Engineer: The target is the Mga helix-turn-helix domain-containing protein from Enterococcus, possibly just one domain of it. The binder is a nanobody, and each chain is numbered sequentially from its first residue.

Target sequence: MKVVRFLDRLDNFANNRLYISYIRRFFNISKKDSLDIIEILVNLDIVEPRYKIQFSERFLPIEYDYMREIPSTIFDEELHEDIPIDFNKNVFVFFKVIANE

Starting nanobody: QVQLQESGGGLVQAGESLRLSCAASGGTSSIRVMGWFRQAPGKEREFVASIDVRDGTTYAMDFVKGRFTISRDNSKNTLYLQMNSLKPEDTAVYYCAAMGLRLLSGFEELYKYWGQGTQVTVSS

Predicted structure:
Amino acid sequence: MKVVRFLDRLDNFANNRLYISYIRRFFNISKKDSLDIIEILVNLDIVEPRYKIQFSERFLPIEYDYMREIPSTIFDEELHEDIPIDFNKNVFVFFKVIANE
Amino acid sequence: QVQLQESGGGLVQAGESLRLSCAASGGTSSIRVMGWFRQAPGKEREFVASIDVRDGTTYAMDFVKGRFTISRDNSKNTLYLQMNSLKPEDTAVYYCAAMGLRLLSGFEELYKYWGQGTQVTVSS
Repeated sequence: MKVVRFLDRLDNFANNRLYISYIRRFFNISKKDSLDIIEILVNLDIVEPRYKIQFSERFLPIEYDYMREIPSTIFDEELHEDIPIDFNKNVFVFFKVIANE
Repeated sequence: QVQLQESGGGLVQAGESLRLSCAASGGTSSIRVMGWFRQAPGKEREFVASIDVRDGTTYAMDFVKGRFTISRDNSKNTLYLQMNSLKPEDTAVYYCAAMGLRLLSGFEELYKYWGQGTQVTVSS
């Protein structure tokens, strides 16, 4: 029953974004077990990984479909300057729910 | 459960080479990507390189390109990191890690299995 409720919630997500922390809390399970669920969802084409950039404690509006698309610098509209992107500090992953899959 | 064991760390002089090994055992059929991370004293753990164990595709960070090569022996389920032209800033504990997701990812939160780490110290 929890799996059915979880899948129903995925259809109703306004932003279509899924985080590992949500799965951990929904099922009350470990991080490792949450990754097992993510692997199943990816293998079933229910979700895909996406990448976003955090700089100065805020997330930039641009999102990337592939890690190789992330440039070494990005123009920040708020600062009016190019900012350097450090993969280990600035890049975050989330999982996007794929509609009609 | 999958178990990862690193070996090959040690003390070397700047400019020298080391090869790290990571032996994988247990339910290794669940592994799709393996990678190396490192953590210097007082710093956050950082991604170094990864390899897709099915097709051999690799990804490495710019700070190690040209010096470090990730590879794998398919017959032995063993991951390698060949480290050439070592510098004092390469001093860190190096961790082997593995995940089941089919992407070359440096996000440590996606890695399910971790080794205990092996120390690499590079002196000037």

What does the site look like?

Analyst: It joins two surfaces. One is nonpolar, built from strand residues Val91, Phe92, Val93 and Phe95 with Met67 and Phe87 nearby. The other is helical, where Leu35, Ile38 and Val42 sit among the charged Lys31, Lys32, Asp36 and Glu39. The binder reaches both mainly through CDR3. Structures and outcomes alike are computed, not measured, so experiments could disagree.

Engineer: First edit: p.Tyr113Lys, late in CDR3, where the tyrosine rests on target Lys32. Is this variant a downgrade from the running best, which for now is the start?

Analyst: Yes, a predicted downgrade, so the start stands. Lys113 makes no steady target contact, and binder Phe107 loses Met67. Probably two positive charges, Lys113 and target Lys32, repel each other.

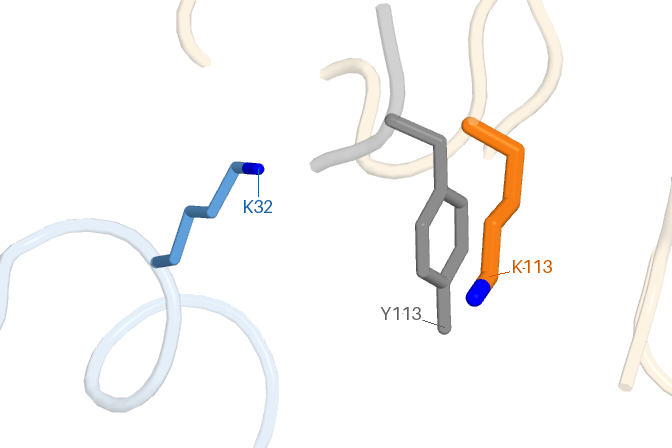
Close-up of p.Tyr113Lys, with the old side chain in gray, the new one in orange and target Lys32 in blue. These views use one predicted model apiece and draw its polar contacts as dashes; a bond that most other predictions lack is treated as absent in the text.

Engineer: Next door is p.Lys112Phe. That lysine lies against target Lys32 and Leu35 and forms salt bridges with Asp36 and Glu39. How does the variant stack up on binding?

Analyst: Far behind the running best, by prediction, so it is dropped. The model no longer settles on a reliable placement, so there are no new contacts to read. A likely reason is that phenylalanine has no charge to offer the two acids.

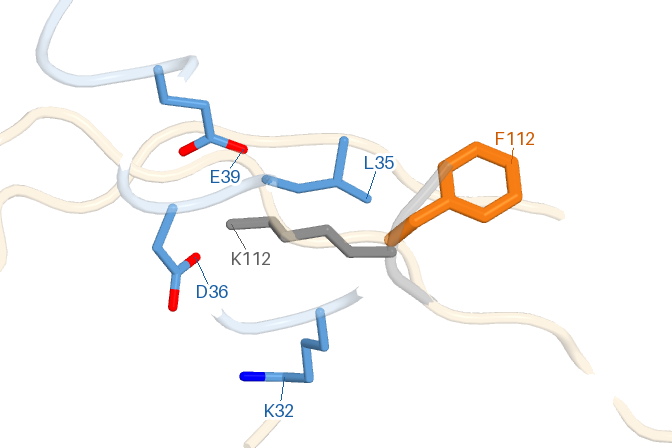
Close-up of p.Lys112Phe, laid onto the earlier design's pose, with target Lys32, Leu35, Asp36 and Glu39.

Engineer: Now three edits together: p.Arg32Asn/p.Arg102Pro/p.Leu103Tyr. Arg32 in CDR1 and Arg102 in CDR3 have no steady contact, while Leu103 sits on target Pro49. Is affinity expected to increase?

Analyst: No; no real change is expected, and the running best stays. Pro102 now touches Val42, Tyr103 touches Val42 and Pro49, and binder Tyr59 gains Arg68. Against that, the backbone hydrogen bond from Phe47 to Asn88 goes. Gains and losses may cancel, but the edits can't be separated.

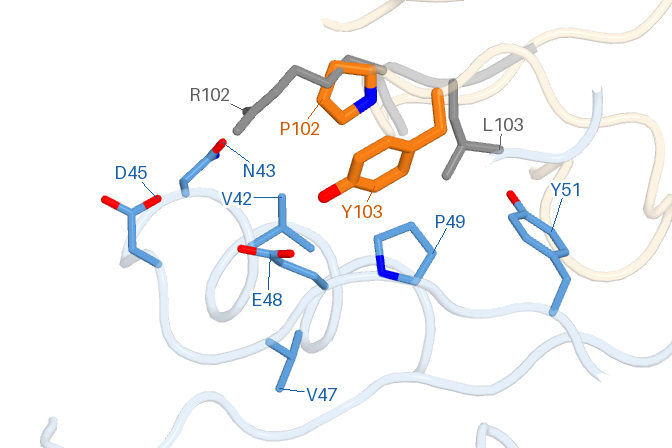
Close-up of p.Arg102Pro and p.Leu103Tyr, with target residues including Val42, Asp45 and Pro49.

Engineer: Another CDR3 trio, p.Gly100Ala/p.Ser105Thr/p.Tyr113His. Gly100 grazes target Glu39, Ser105 grazes Met67, and Tyr113 covers Lys32. Does this affect how the binder binds?

Analyst: It seems to: predicted binding weakens, and the edits are not kept. Ala100 rests more firmly on Glu39 and Thr105 lightly touches Tyr51 and Met67, but His113 has no steady contact. Losing the cover over Lys32 may contribute, though no single edit can be blamed.

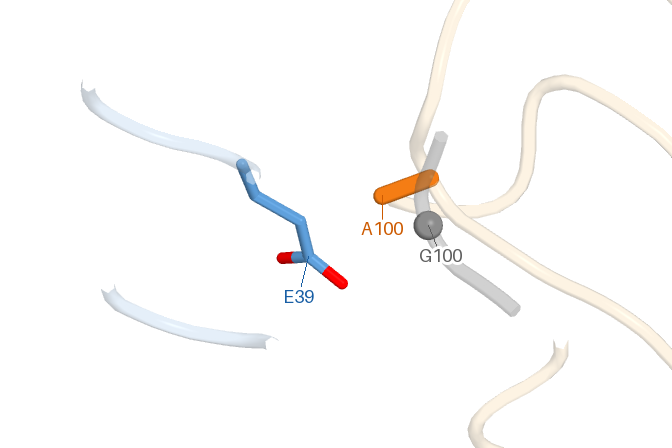
Close-up of p.Gly100Ala, with target Glu39.

Engineer: Then p.Glu109Lys, in CDR3, where the glutamate lies against target Ile20. Does the binder attach better than before?

Analyst: No, far less well in the predictions, and the start remains the running best. The modelled placement is too uncertain to give contacts. Target Lys31 is close by, so swapping a negative charge for a positive one probably creates repulsion.

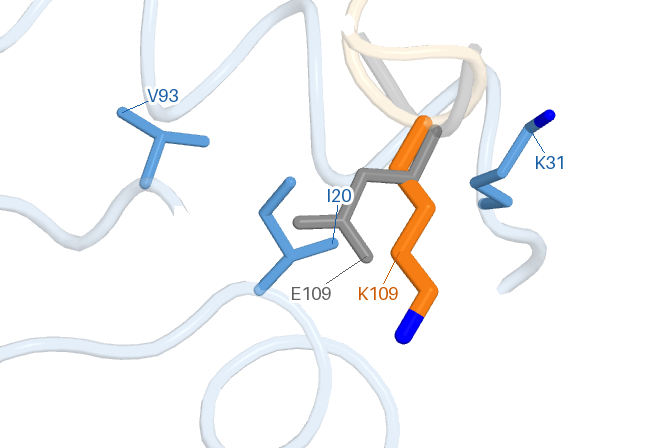
Close-up of p.Glu109Lys, with target Ile20, Lys31 and Val93.

Engineer: Three more CDR3 edits: p.Phe107Leu/p.Leu110Met/p.Lys112Glu. Phe107 covers Tyr51, Met67, Phe87, Val91, Phe92 and Val93; Leu110 covers Val93 and Phe95; Lys112 has its salt bridges to Asp36 and Glu39. Is recognition compromised?

Analyst: Yes, severely, by prediction, so none is carried forward. Again no dependable placement emerges. Glu112 would face Asp36 and Glu39 with like charge, a plausible cause, but the other two edits may share in it.

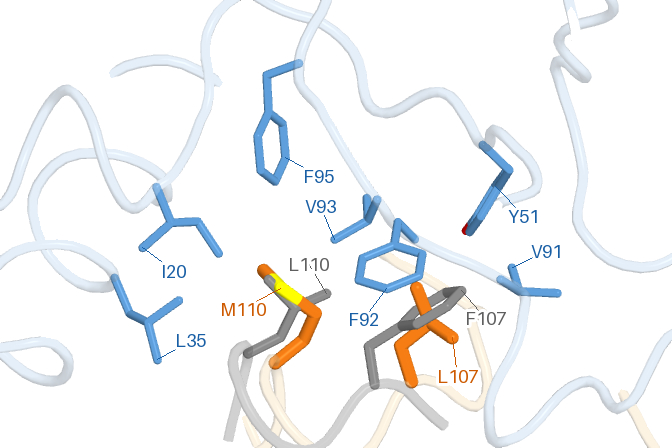
Close-up of p.Phe107Leu and p.Leu110Met, with target residues including Tyr51, Phe92, Val93 and Phe95.

Engineer: Take position 107 alone: p.Phe107Met, replacing the phenylalanine that spans that nonpolar surface. Is the variant a downgrade?

Analyst: No, a predicted upgrade, and it becomes the running best. Met107 keeps every one of those contacts except Phe87. Elsewhere, Tyr59 gains Arg68 and Ser105 gains a hydrogen bond to Tyr51, while Phe47 loses its bond to Asn88. Methionine is nonpolar yet more flexible than phenylalanine, which may let the neighbors settle better.

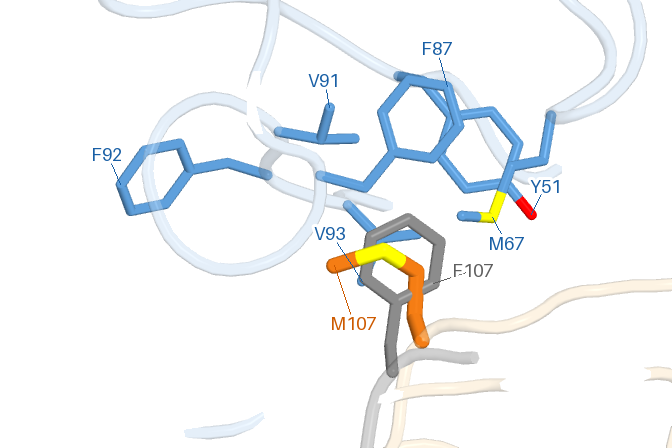
Close-up of p.Phe107Met, with target Tyr51, Met67, Phe87, Val91, Phe92 and Val93.

Engineer: With Met107 in place, p.Glu109Leu. The glutamate now lies against target Ile20 and Val93. How does this compare on binding?

Analyst: Behind the running best, the model predicts, so Glu109 stays. Leu109 touches Ile20 and Lys31 but not Val93, and the Arg102 side chain gains a hydrogen bond to the backbone of Val42. As with lysine here, the negative charge near Lys31 is gone, which may be what hurts, although no salt bridge was seen.

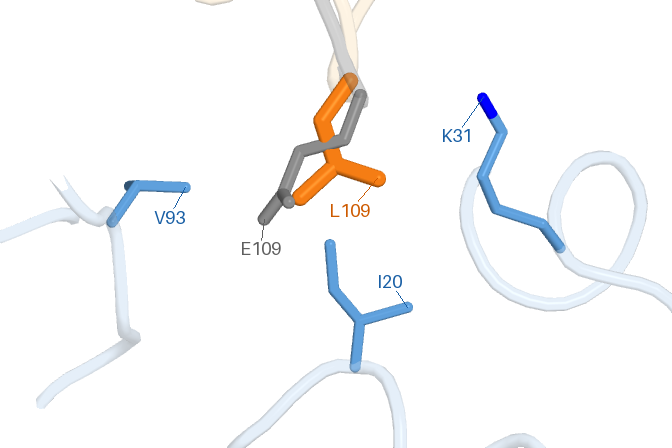
Close-up of p.Glu109Leu, with target Ile20, Lys31 and Val93.

Engineer: Next, p.Ser105Gly, removing the CDR3 serine that hydrogen-bonds to target Tyr51. Is affinity expected to rise?

Analyst: No; a decrease is expected, and the serine is retained. Gly105 only grazes Met67, and Tyr59 loses both Met67 and Arg68. Glycine has no side chain to replace the hydrogen bond, and its added flexibility may loosen the loop.

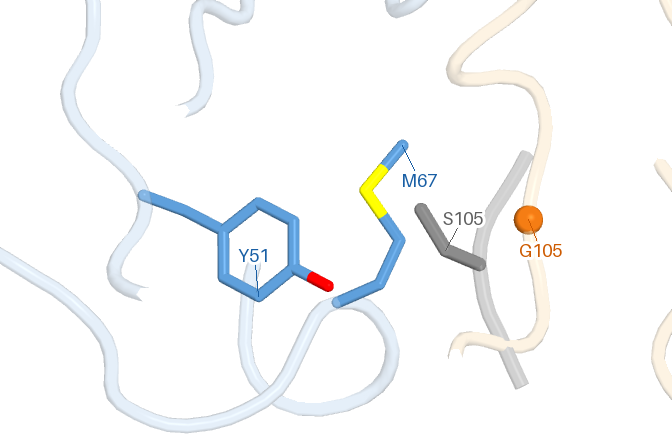
Close-up of p.Ser105Gly, with target Tyr51 and Met67.

Engineer: On the helical side, p.Leu101Glu. This CDR3 leucine nestles against Ile38, Glu39 and Val42. Does the edit alter binding?

Analyst: It seems to: predicted binding weakens greatly, and Leu101 remains. Glu101 makes only slight contact with Leu35, Ile38 and Glu39. A charged side chain suits this nonpolar patch poorly, and target Glu39 carries the same charge.

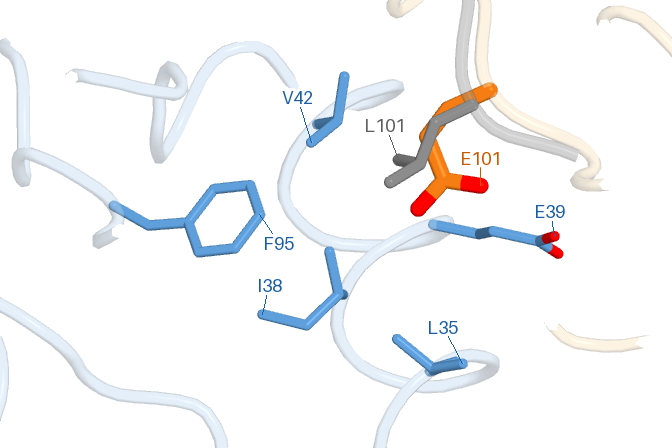
Close-up of p.Leu101Glu, with target residues including Leu35, Ile38, Glu39 and Val42.

Engineer: A trio again: p.Tyr59Leu/p.Leu101Met/p.Leu110Glu. Tyr59, in CDR2, covers Met67 and Arg68; Leu101 has the contacts just described; Leu110 covers Val93 and Phe95. Does the binder attach better?

Analyst: No, much less well, by prediction, and the running best is unchanged. Leu59 keeps only Met67, and Glu110 only Val93. Met101 keeps its contacts and adds Phe95. Some new contacts form around Gly100 and Leu103, but Ser105 loses its bond to Tyr51, and Met107 loses Tyr51 and Val93. Charge beside the nonpolar strands is a plausible culprit, but the edits are not isolated.

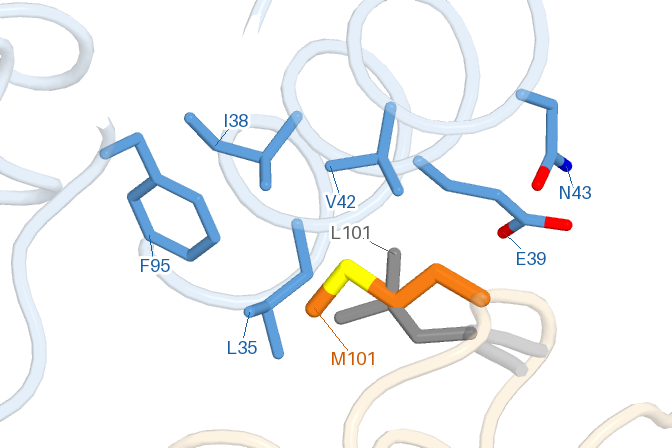
Close-up of p.Leu101Met, with target residues including Ile38, Glu39, Val42 and Phe95.

Engineer: Back to 112, with p.Lys112His. The lysine still has Lys32, Leu35 and both salt bridges. Is recognition compromised?

Analyst: Yes, the predictions say so, and the lysine stays. His112 touches Lys32 and hydrogen-bonds to Asp36, but Leu35 and both salt bridges are lost. Arg102 gains a bond to Val42's backbone; Tyr113 leaves Lys32. Histidine is shorter and often uncharged, so it probably answers the acids less well.

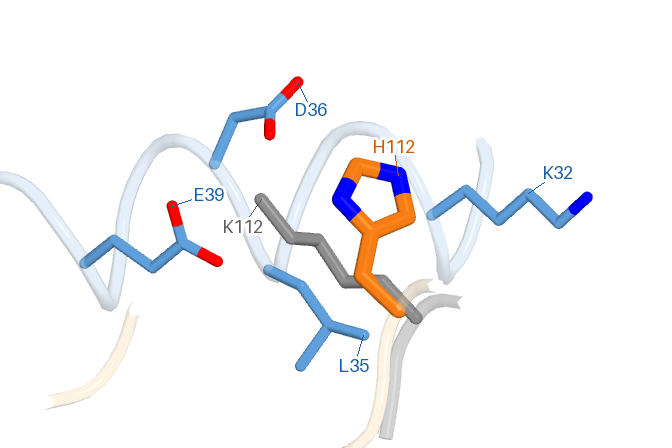
Close-up of p.Lys112His, with target Lys32, Leu35, Asp36 and Glu39.

Engineer: Then p.Leu101Ile, a subtle change against Ile38, Glu39 and Val42. Is it a downgrade?

Analyst: No, an upgrade, as predicted, and Ile101 joins Met107 in the running best. It keeps all three contacts, while the backbones of Gly100 and Arg102 gain hydrogen bonds to Asn43. The price is Lys112's contact with Leu35 and salt bridge to Glu39, plus Tyr113's contact with Lys32. Isoleucine stays nonpolar but branches differently, which may help the loop settle.

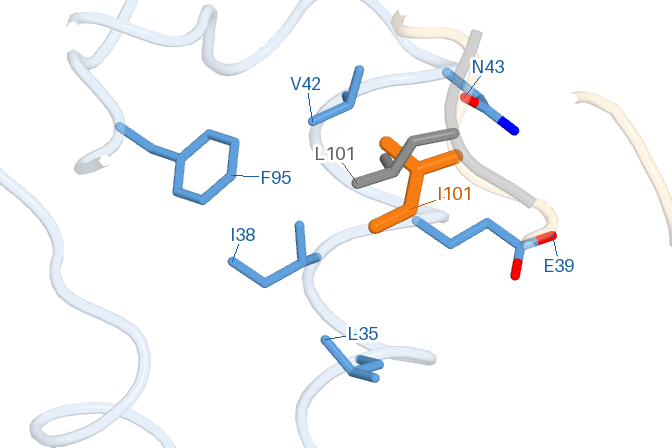
Close-up of p.Leu101Ile, with target residues including Ile38, Glu39, Val42 and Asn43.

Engineer: Next, p.Gly100His, at the glycine whose backbone now bonds to Asn43. How does it stack up?

Analyst: Behind the running best, by prediction, so the glycine stays. His100 lies against Glu39, but the backbone bonds to Asn43 from positions 100 and 102 both vanish. The bulkier side chain probably shifts the loop.

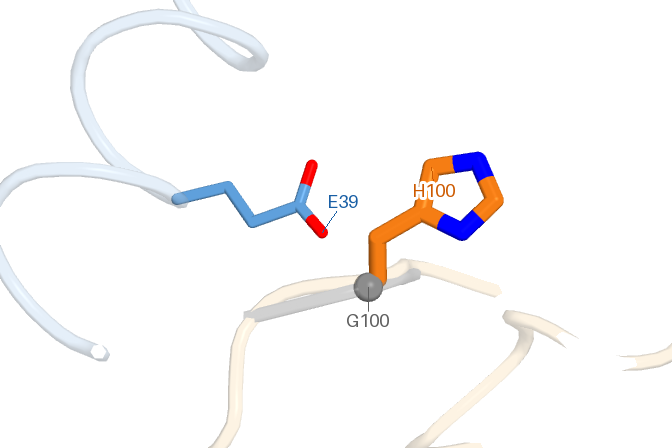
Close-up of p.Gly100His, with target Glu39.

Engineer: In CDR2, p.Tyr59Arg, replacing the tyrosine on Met67 and Arg68. Is an increase in affinity expected?

Analyst: No; a large decrease is expected, and Tyr59 is kept. Arg59 touches only Met67. Phe47 regains its bond to Asn88, but Ser105 loses Tyr51, and Met107 loses Tyr51 and Met67. Arginine lacks the aromatic ring and brings positive charge near target Arg68.

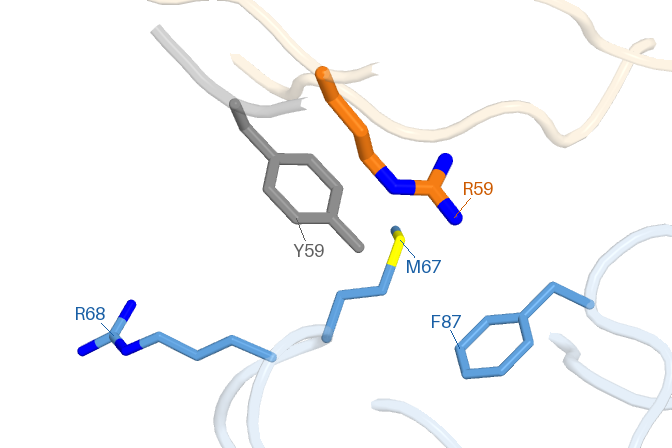
Close-up of p.Tyr59Arg, with target Met67, Arg68 and Phe87.

Engineer: Now p.Leu103Arg, at the CDR3 leucine on Pro49. Does it affect binding?

Analyst: It doesn't appear to; the prediction is roughly level, and the edit is not carried forward. Arg103 keeps Pro49 and adds salt bridges to Asp45 and Glu48, and Arg102's side chain bonds to Asn43's backbone. The contacts don't explain why these additions bring no gain.

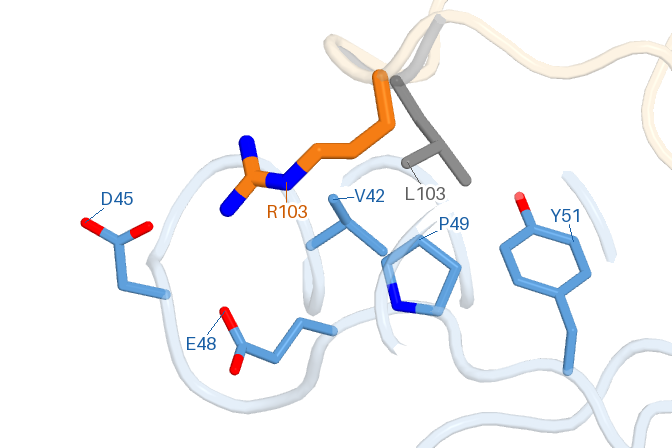
Close-up of p.Leu103Arg, with target residues including Asp45, Glu48 and Pro49.

Engineer: The same edit in company: p.Asp55Ser/p.Arg102Asn/p.Leu103Arg. Asp55 in CDR2 has no steady contact, Arg102 has a backbone bond to Asn43 and a salt bridge to Asp45, and Leu103 sits on Pro49. Does the binder attach better?

Analyst: Yes, better, in the predictions, and all three edits enter the running best. Asn102 keeps the backbone bond and rests on Asn43, while Arg103 takes over the salt bridge to Asp45 and touches Val42 and Pro49. Ser55 still touches nothing steadily. Since p.Leu103Arg alone is level, it does not account for the gain by itself; how the rest is shared is unclear.

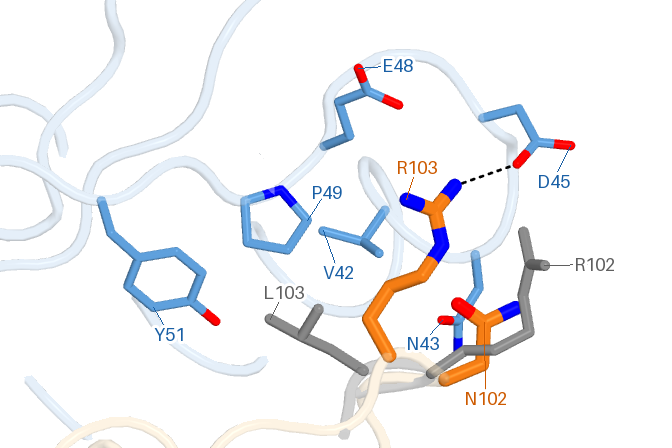
Close-up of p.Arg102Asn and p.Leu103Arg, with target residues including Val42, Asn43, Asp45 and Pro49.

Engineer: Then p.Asn102Ala, trimming the side chain that rests on Asn43. Is recognition compromised?

Analyst: No, it is predicted to be essentially unaffected, and Asn102 stays. Ala102 loses the side-chain contact but keeps the backbone bond to Asn43, so the asparagine side chain itself probably adds little.

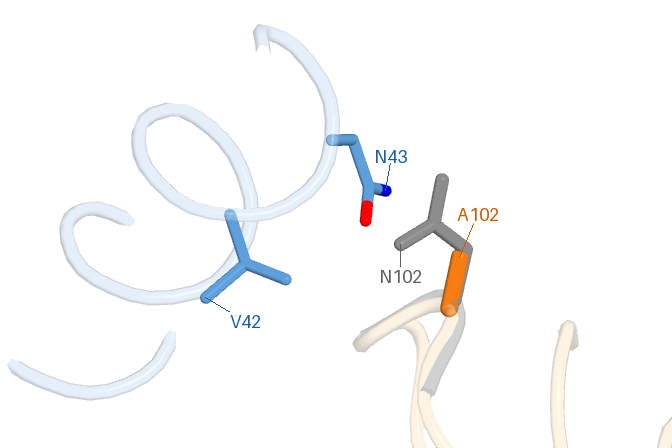
Close-up of p.Asn102Ala, with target Val42 and Asn43.

Engineer: Which design finishes on top?

Analyst: The one carrying Ser55, Ile101, Asn102, Arg103 and Met107, predicted to bind far better than the start.

Final nanobody: QVQLQESGGGLVQAGESLRLSCAASGGTSSIRVMGWFRQAPGKEREFVASIDVRSGTTYAMDFVKGRFTISRDNSKNTLYLQMNSLKPEDTAVYYCAAMGINRLSGMEELYKYWGQGTQVTVSS

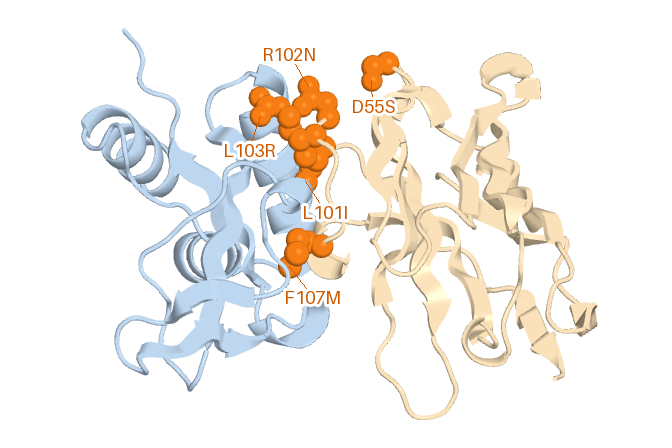
The whole final complex, target pale blue and binder pale orange, with the side chains that differ from the start as orange spheres.

Engineer: So what does this target want from a binder?

Analyst: The predictions favor a nonpolar center with well-placed charge around it. Position 107 wants a flexible nonpolar side chain, methionine over phenylalanine, on the strand surface. Position 101 wants a compact nonpolar one, isoleucine over leucine, against Ile38 and Val42; glutamate there is very costly. Position 112 wants lysine facing Asp36, since phenylalanine and histidine both fall behind. Position 109 favors glutamate near Lys31, over leucine and especially lysine.

Tyr59 should keep its ring over Met67 and Arg68, Ser105 its hydrogen bond to Tyr51, and Gly100 its small size. Position 102 seems to matter mostly through its backbone, and 103 is tolerant, with arginine able to reach Asp45. Two points stay open. Leu110 changes only alongside other edits, so its need for a nonpolar side chain is a reasonable guess. Lysine at 113 is unfavorable, yet tyrosine's contact with Lys32 is lost in a round that improves, so that contact looks dispensable.